Client: The target is a Brachyspira protein containing a magnesium transporter MgtE N-terminal domain: MLKELLLPEIEDLIEQNQWEDISEILSLWQEAETADLITSIKKNEDKINIFKTLPKEYSIKVFPELVSIDQEHIIESMTDDEKKRIT

The starting nanobody is: QVQLQESGGGLVQAGGSLRVSCAASGRTFRLLNFAWFRQAPGKEREFLAAMYADGITQYGDSVRGRFTISRDYAKNSVDLQLDGLRPEDTAVYYCAATYAFDALDRPENLAYWGQGTQVTVSS

Structure prediction before any mutation:
């Protein structure tokens, strides 16, 4: 399935602040698929918000699949305690 | 959480047609992958048809050419048109869905299930 076809639907949920729906949807995807979606999001704030809404154990598995620039932006948004959990 | 409700089952004579519908709750309908299964008494659940979120469809061998799956975005439903019905098509018809991209012809890959609708085909 082409994730690019679903991007507009995810972006609509972002606009509506439907973070619980986004978390439920993405947590059923393979972690690399979620990482690819995050790559396709244009605003860094939205990438960060998507990542932070994911279930904690799932997000730990998604993080290593992210491209380096997205990892950097997400890390910059985190407290020291949050960083320890994913590094 | 997504909830699914089937409707449209009933009694029909052999050779007839029925349309069963699966209404999905919530705002995430366009992101769901759907499948229809059926289960007759004493048999295992059988895959009938799937509709992926990108519009790709898949059909089970026993129903190819007779059953047609479609989406209705206005009603948030996924429908299965049952044509050329035979007594052996008698079963409970189940709608199922998931956000995952795993193969939809395996029931364990579906996250959400409806309660089923009875279809009975008389000879």
């Amino acid at each position: 399935m082409l994730k690019e076809l679903l991007l507009p639907e995810i972006e609509d949920l972002i606009e509506q602040n439907q973070w619980e729906d986004i978390s439920e949807i993405l947590s059923l995807w393979q972690e690399a698929e979620t990482a690819d979606l995050i790559t396709s999001i244009k605003k860094n704030e939205d990438k960060i918000n998507i990542f932070k809404t994911l279930p904690k154990e799932y997000s730990i598995k998604v993080f290593p699949e992210l491209v380096s620039i997205d990892q950097e932006h997400i890390i910059e948004s985190m407290t020291d305690d949050e960083k320890k959990r994913i590094t | 959480q997504v909830q699914l409700q089937e409707s449209g089952g009933g009694l029909v004579q052999a050779g007839g047609s029925l349309r069963v519908s699966c209404a999905a709750s919530g705002r995430t309908f366009r992101l769901l992958n759907f499948a229809w299964f059926r289960q007759a008494p004493g048999k295992e659940r059988e895959f009938l048809a799937a509709m992926y979120a990108d519009g790709i469809t898949q059909y089970g061998d026993s129903v190819r050419g007779r059953f047609t799956i479609s989406r209705d975005y206005a009603k948030n439903s996924v429908d299965l048109q049952l044509d050329g019905l035979r007594p052996e098509d008698t079963a409970v018809y189940y709608c199922a869905a998931t956000y995952a991209f795993d193969a939809l012809d395996r029931p364990e890959n579906l996250a959400y299930w409806g309660q089923g609708t009875q279809v009975t085909v008389s000879s």

What is the site like?

Consultant: It is mostly helical, with the target's hydrophobic L6, I10, L13, I25, L28 and W29 alongside its acidic E9, D21 and E24. The binder meets it through R27, T28, R30 and L31 in CDR1, and Y99, A100, F101 and Y112 in CDR3, numbered sequentially along the chain. All structures and outcomes here are computed predictions, untested by experiment. Each step is compared with the parent, the best design so far.

Client: Verdict on R30S in CDR1?

Consultant: Predicted to be detrimental. Arginine rests against the target's E9, whereas serine hydrogen-bonds to it, and the binder's R27 shifts its hydrogen bond from target Q16 to Q18. Losing a positive charge beside E9 may be the cost.

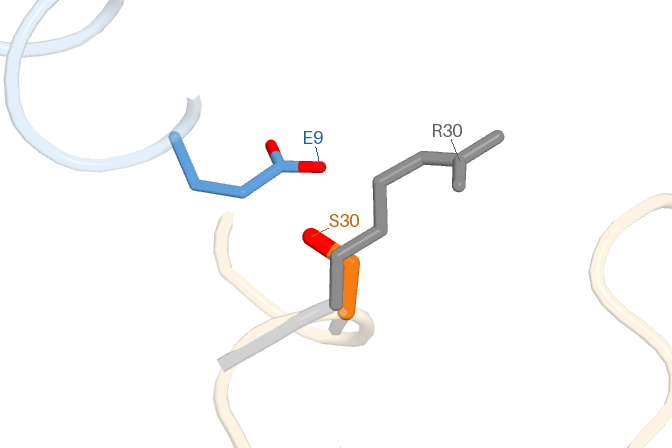
R30S beside target E9, with the old side chain gray, the new one orange and target residues blue. Throughout, dashed lines are the polar contacts of just the one model drawn; a bond that most other predictions lack is treated as absent in the text.

Client: What's the likely effect of Y99I in CDR3?

Consultant: Likely a large loss in predicted binding. Tyrosine lies against target E24, I25 and L28 and makes a backbone hydrogen bond to W29. With isoleucine no reliable pose emerges, perhaps because a short, branched chain cannot cover that surface.

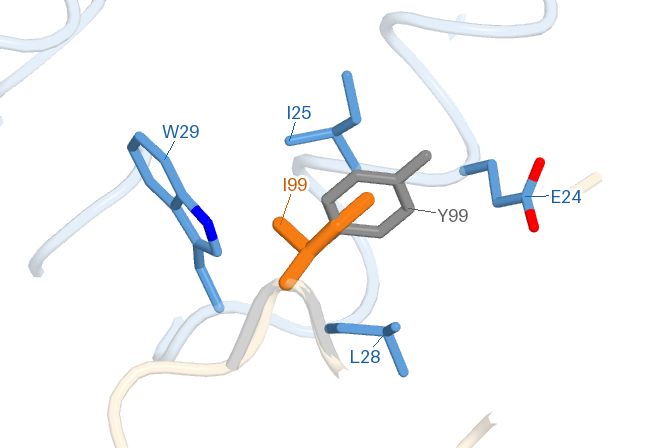
Y99I laid onto the parent's pose, with target E24, I25, L28 and W29.

Client: Which way does L31E/A100T/D102Y shift affinity?

Consultant: Sharply downward, the predictions say. In the parent, L31 contacts target L6, I10 and E9, A100 meets target L28, and D102 grazes target Q30. The variant cannot be placed with confidence. Glutamate among hydrophobic and acidic neighbours is a suspect, but no mutation is isolated here.

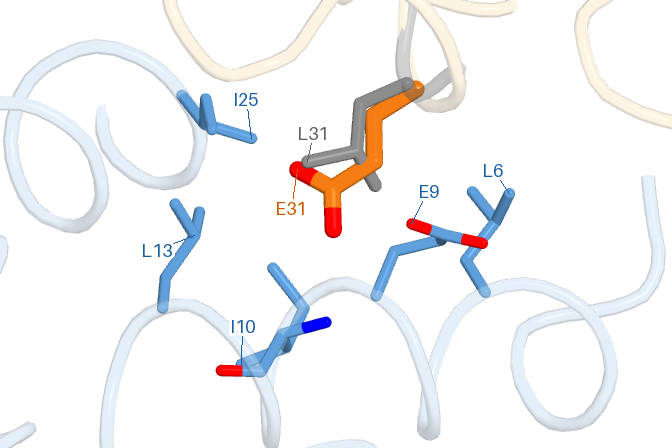
L31E laid onto the parent's pose, with target L6, E9, I10, L13 and I25.

Client: Verdict on Y112W in CDR3?

Consultant: Predicted to be beneficial, so this becomes the parent. Tyrosine hydrogen-bonds to target E24, while tryptophan lies against both E24 and L28. The wider ring presumably buries enough hydrophobic surface to outweigh the lost bond.

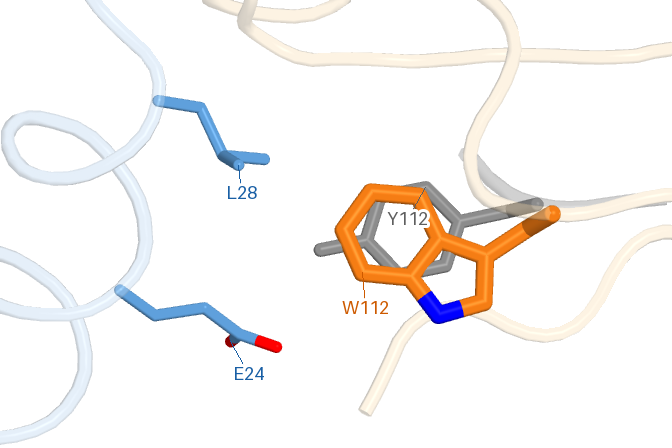
Y112W with target E24 and L28.

Client: What's the likely effect of L31F?

Consultant: No real change in binding is expected, and leucine stays. Phenylalanine keeps target L6, E9 and I10 and also reaches L13 and I25. Elsewhere, the binder's R27 gains contact with target D21 but loses its bond to Q16, while binder R30 and W112 slip off target E9 and E24, respectively. Gains and losses may cancel.

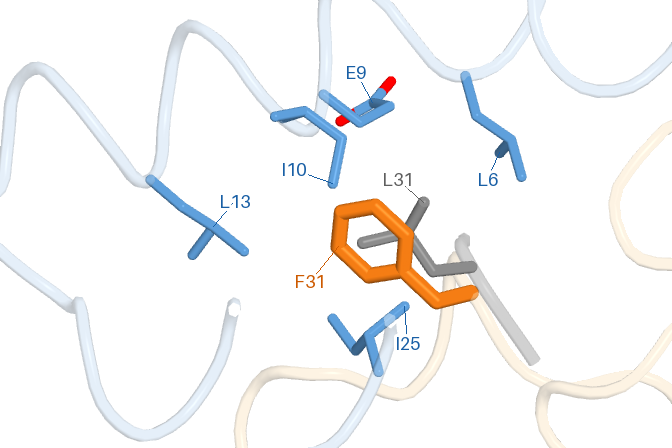
L31F with target L6, E9, I10, L13 and I25.

Client: Predict the direction in which Y99K/F101M/W112R shifts affinity.

Consultant: Downward; predicted affinity drops steeply. These CDR3 rings cover much of the site: Y99 and W112 lie around target E24 and L28, and F101 meets target L2, L6 and W29. Without them there is no dependable pose. Flexible chains, two of them charged, probably fit this surface poorly, though the blame cannot be divided.

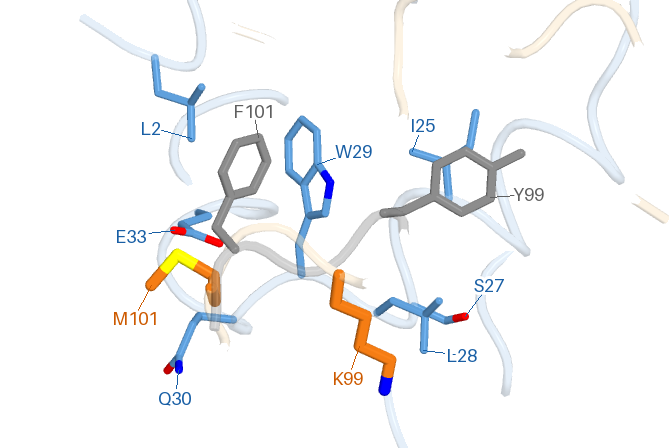
Y99K and F101M laid onto the parent's pose, with target residues including L2, I25, L28 and W29.

Client: Verdict on Y99W?

Consultant: Detrimental, as modelled. Tryptophan retains tyrosine's contacts, but the binder's W112 loses target E24 and L28, and its T28 loses target D21. The larger ring may crowd its neighbours.

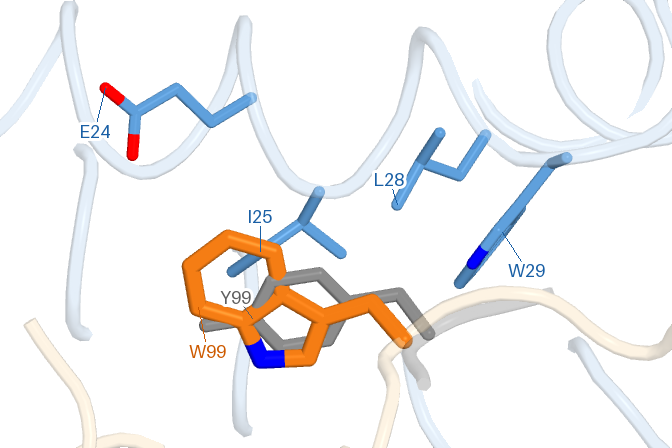
Y99W with target E24, I25, L28 and W29.

Client: What's the likely effect of L31T?

Consultant: A predicted loss in binding. Threonine keeps target E9 and picks up I25 but gives up L6 and I10. It seems too small and polar to fill this hydrophobic spot.

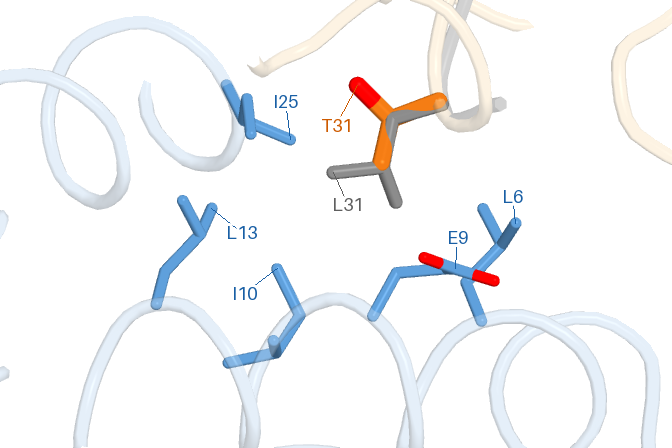
L31T with target L6, E9, I10, L13 and I25.

Client: Which way does F101A move affinity?

Consultant: Far downward, by prediction. Phenylalanine sits against target L2, L6 and W29, and with only a methyl group there the binder finds no convincing placement. That suggests the ring is an anchor.

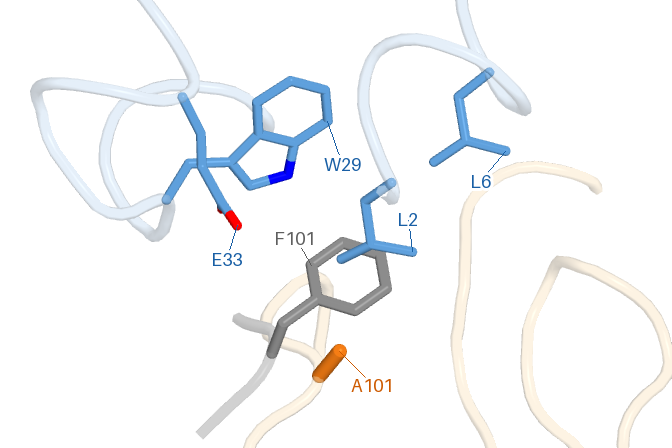
F101A with target L2, L6, W29 and E33.

Client: Verdict on T28S in CDR1?

Consultant: Predicted to be strongly detrimental. Threonine presses against target D21 and I25, whereas serine only brushes L13 and I25. The binder's W112 also loses target L28. Serine, a methyl group smaller, may lack the bulk to seat the loop.

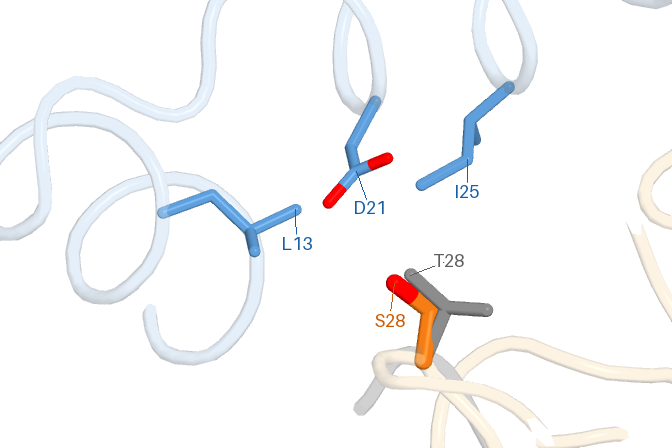
T28S with target L13, D21 and I25.

Client: What's the likely effect of R30W?

Consultant: A large loss in binding is expected. Both side chains lie against target E9, so the contacts alone don't explain it. As with serine, the missing positive charge may matter.

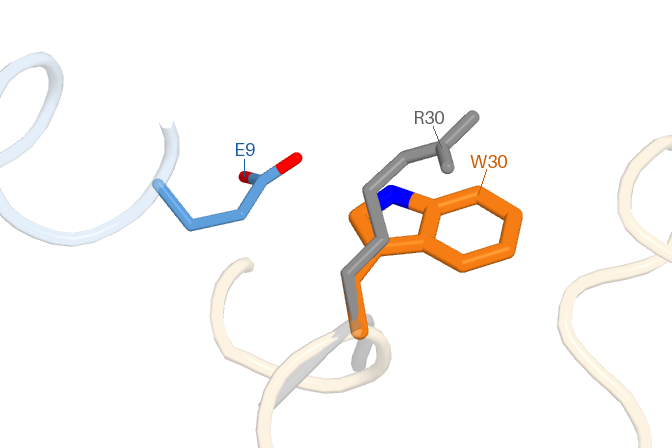
R30W with target E9.

Client: Predict how A100G in CDR3 shifts affinity.

Consultant: Upward; modelled affinity rises, and the mutation joins Y112W in the parent. Alanine contacts target L28, while glycine only skims L28 and W29, and the binder's R27 loses its bond to target Q16. The contacts don't account for the gain. Possibly glycine's backbone freedom helps the flanking rings settle.

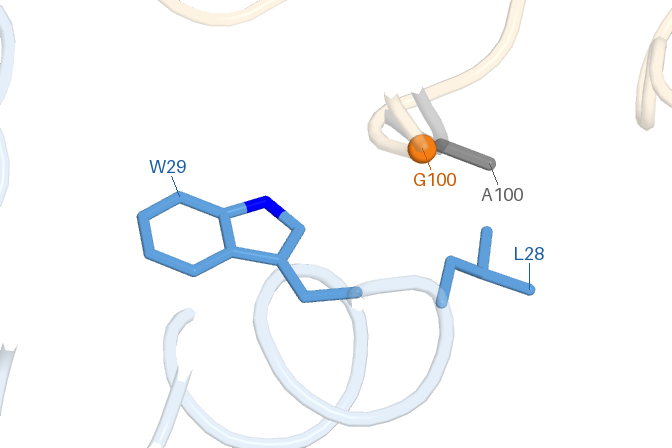
A100G with target L28 and W29.

Client: Verdict on A53E in CDR2?

Consultant: Detrimental in the predictions. Either residue touches target L6. The binder's R27 regains its bond to target Q16, but its L31 loses target I10. A charged group beside leucine is plausibly a poor match.

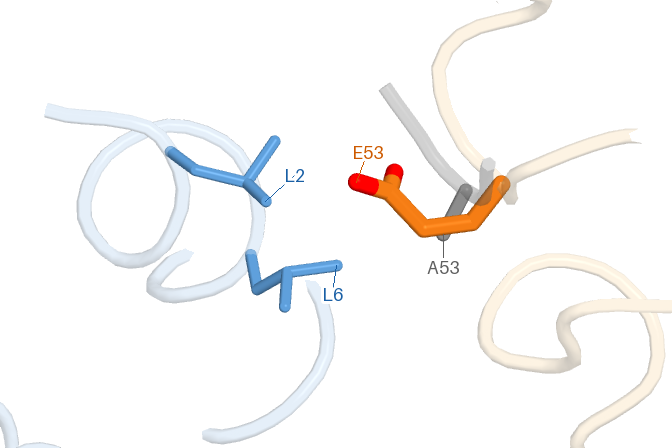
A53E with target L2 and L6.

Client: What's the likely effect of T28N/L31F/A53V?

Consultant: A predicted gain in binding, and all three pass into the parent. N28 keeps threonine's contacts with target D21 and I25 and adds a hydrogen bond to D21. F31 extends to target L13 and I25, and V53 stays on target L6. The binder's R30 gains a salt bridge with target E9, although its R27 no longer rests on target L13 and Q18, nor its W112 on target E24. No single mutation can take the credit.

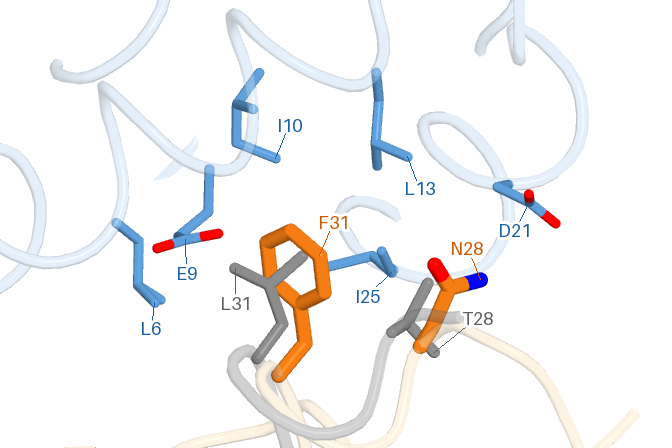
L31F and T28N with target L6, E9, I10, L13, D21 and I25.

Client: Which way does D54E in CDR2 shift affinity?

Consultant: Neither way; predicted affinity is about unchanged, so D54 stays. Aspartate scarcely reaches target L5, while the longer glutamate lies against L2 and L5. Extra contact between an acid and leucines may be worth little.

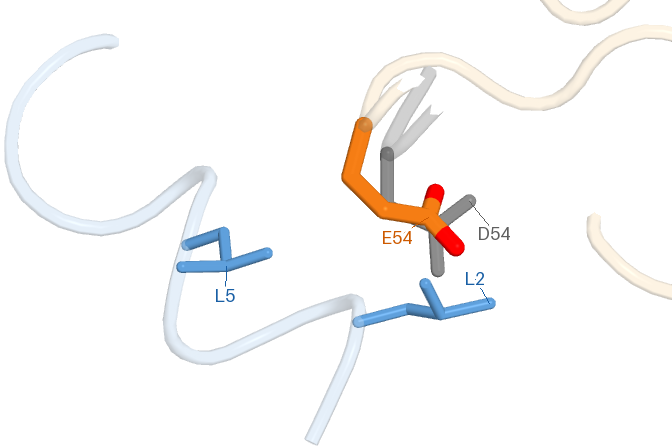
D54E with target L2 and L5.

Client: Verdict on the reversal, F31L?

Consultant: Predicted to be neutral, and the parent keeps F31. Leucine holds target L6, E9 and I25 but lets go of I10 and L13. Binder R27 and W112 recover contact with target Q18 and E24, respectively, while binder N28 sits less snugly on target D21. Again, either hydrophobic residue seems to serve.

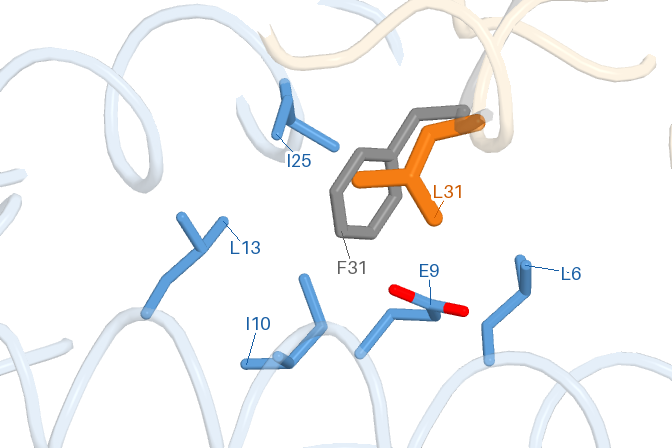
F31L with target L6, E9, I10, L13 and I25.

Client: What's the likely effect of Y99R?

Consultant: A large loss in computed binding. Arginine only grazes target I25 and L28, losing tyrosine's contact with E24 and the backbone bond to W29. Binder N28, D102 and W112 also lose interactions with target D21, Q30 and L28, respectively. Despite the acid nearby, this position appears to need a ring more than a charge.

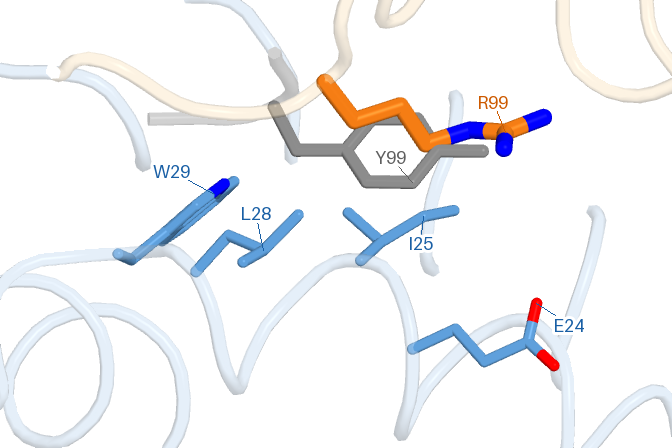
Y99R with target E24, I25, L28 and W29.

Client: Predict the direction for N28Y.

Consultant: Downward; affinity is expected to drop. Tyrosine still hydrogen-bonds to target D21 but trades I25 for L13. It may be too long to sit where asparagine does.

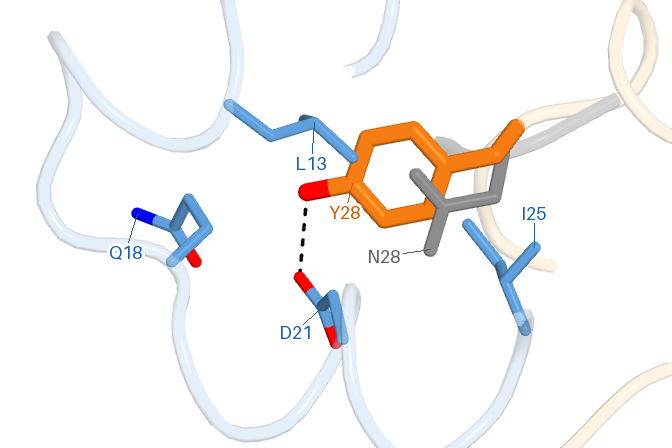
N28Y with target L13, Q18, D21 and I25.

Client: Which design comes out best overall?

Consultant: The one carrying T28N/L31F/A53V/A100G/Y112W, predicted to be far better than the start, with a confidently modelled interface: QVQLQESGGGLVQAGGSLRVSCAASGRNFRFLNFAWFRQAPGKEREFLAAMYVDGITQYGDSVRGRFTISRDYAKNSVDLQLDGLRPEDTAVYYCAATYGFDALDRPENLAWWGQGTQVTVSS

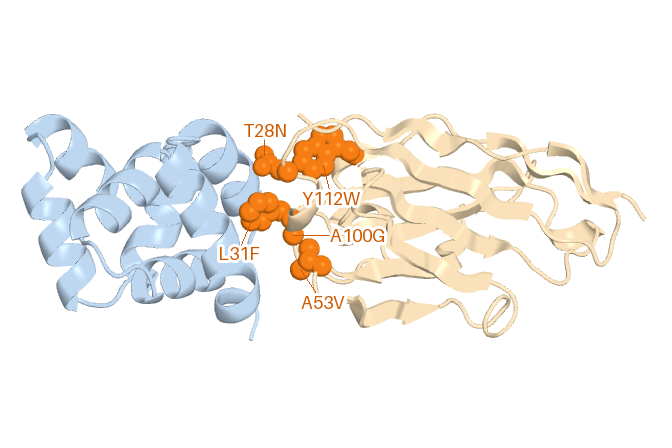
The final complex, with the target pale blue, the binder pale orange and side chains that differ from the start as orange spheres.

Client: So what does this target want from a binder?

Consultant: The predictions favor an aromatic CDR3 over the target's hydrophobic surface: Y99 on target E24, I25 and L28, F101 on target L2, L6 and W29, and W112 on target L28, with glycine at binder position 100. In CDR1 they favor leucine or phenylalanine at 31, arginine at 30 beside target E9, and a medium-sized residue at 28, asparagine or threonine, that touches both target D21 and I25. A small nonpolar residue at binder position 53 suits target L6.

They disfavor shrinking the binder's side chains at 28, 31 or 101 to serine, threonine or alanine, respectively, as well as tyrosine at 28, glutamate at 53 and giving up R30. Every replacement tried for Y99 fares worse, even the larger ring of tryptophan.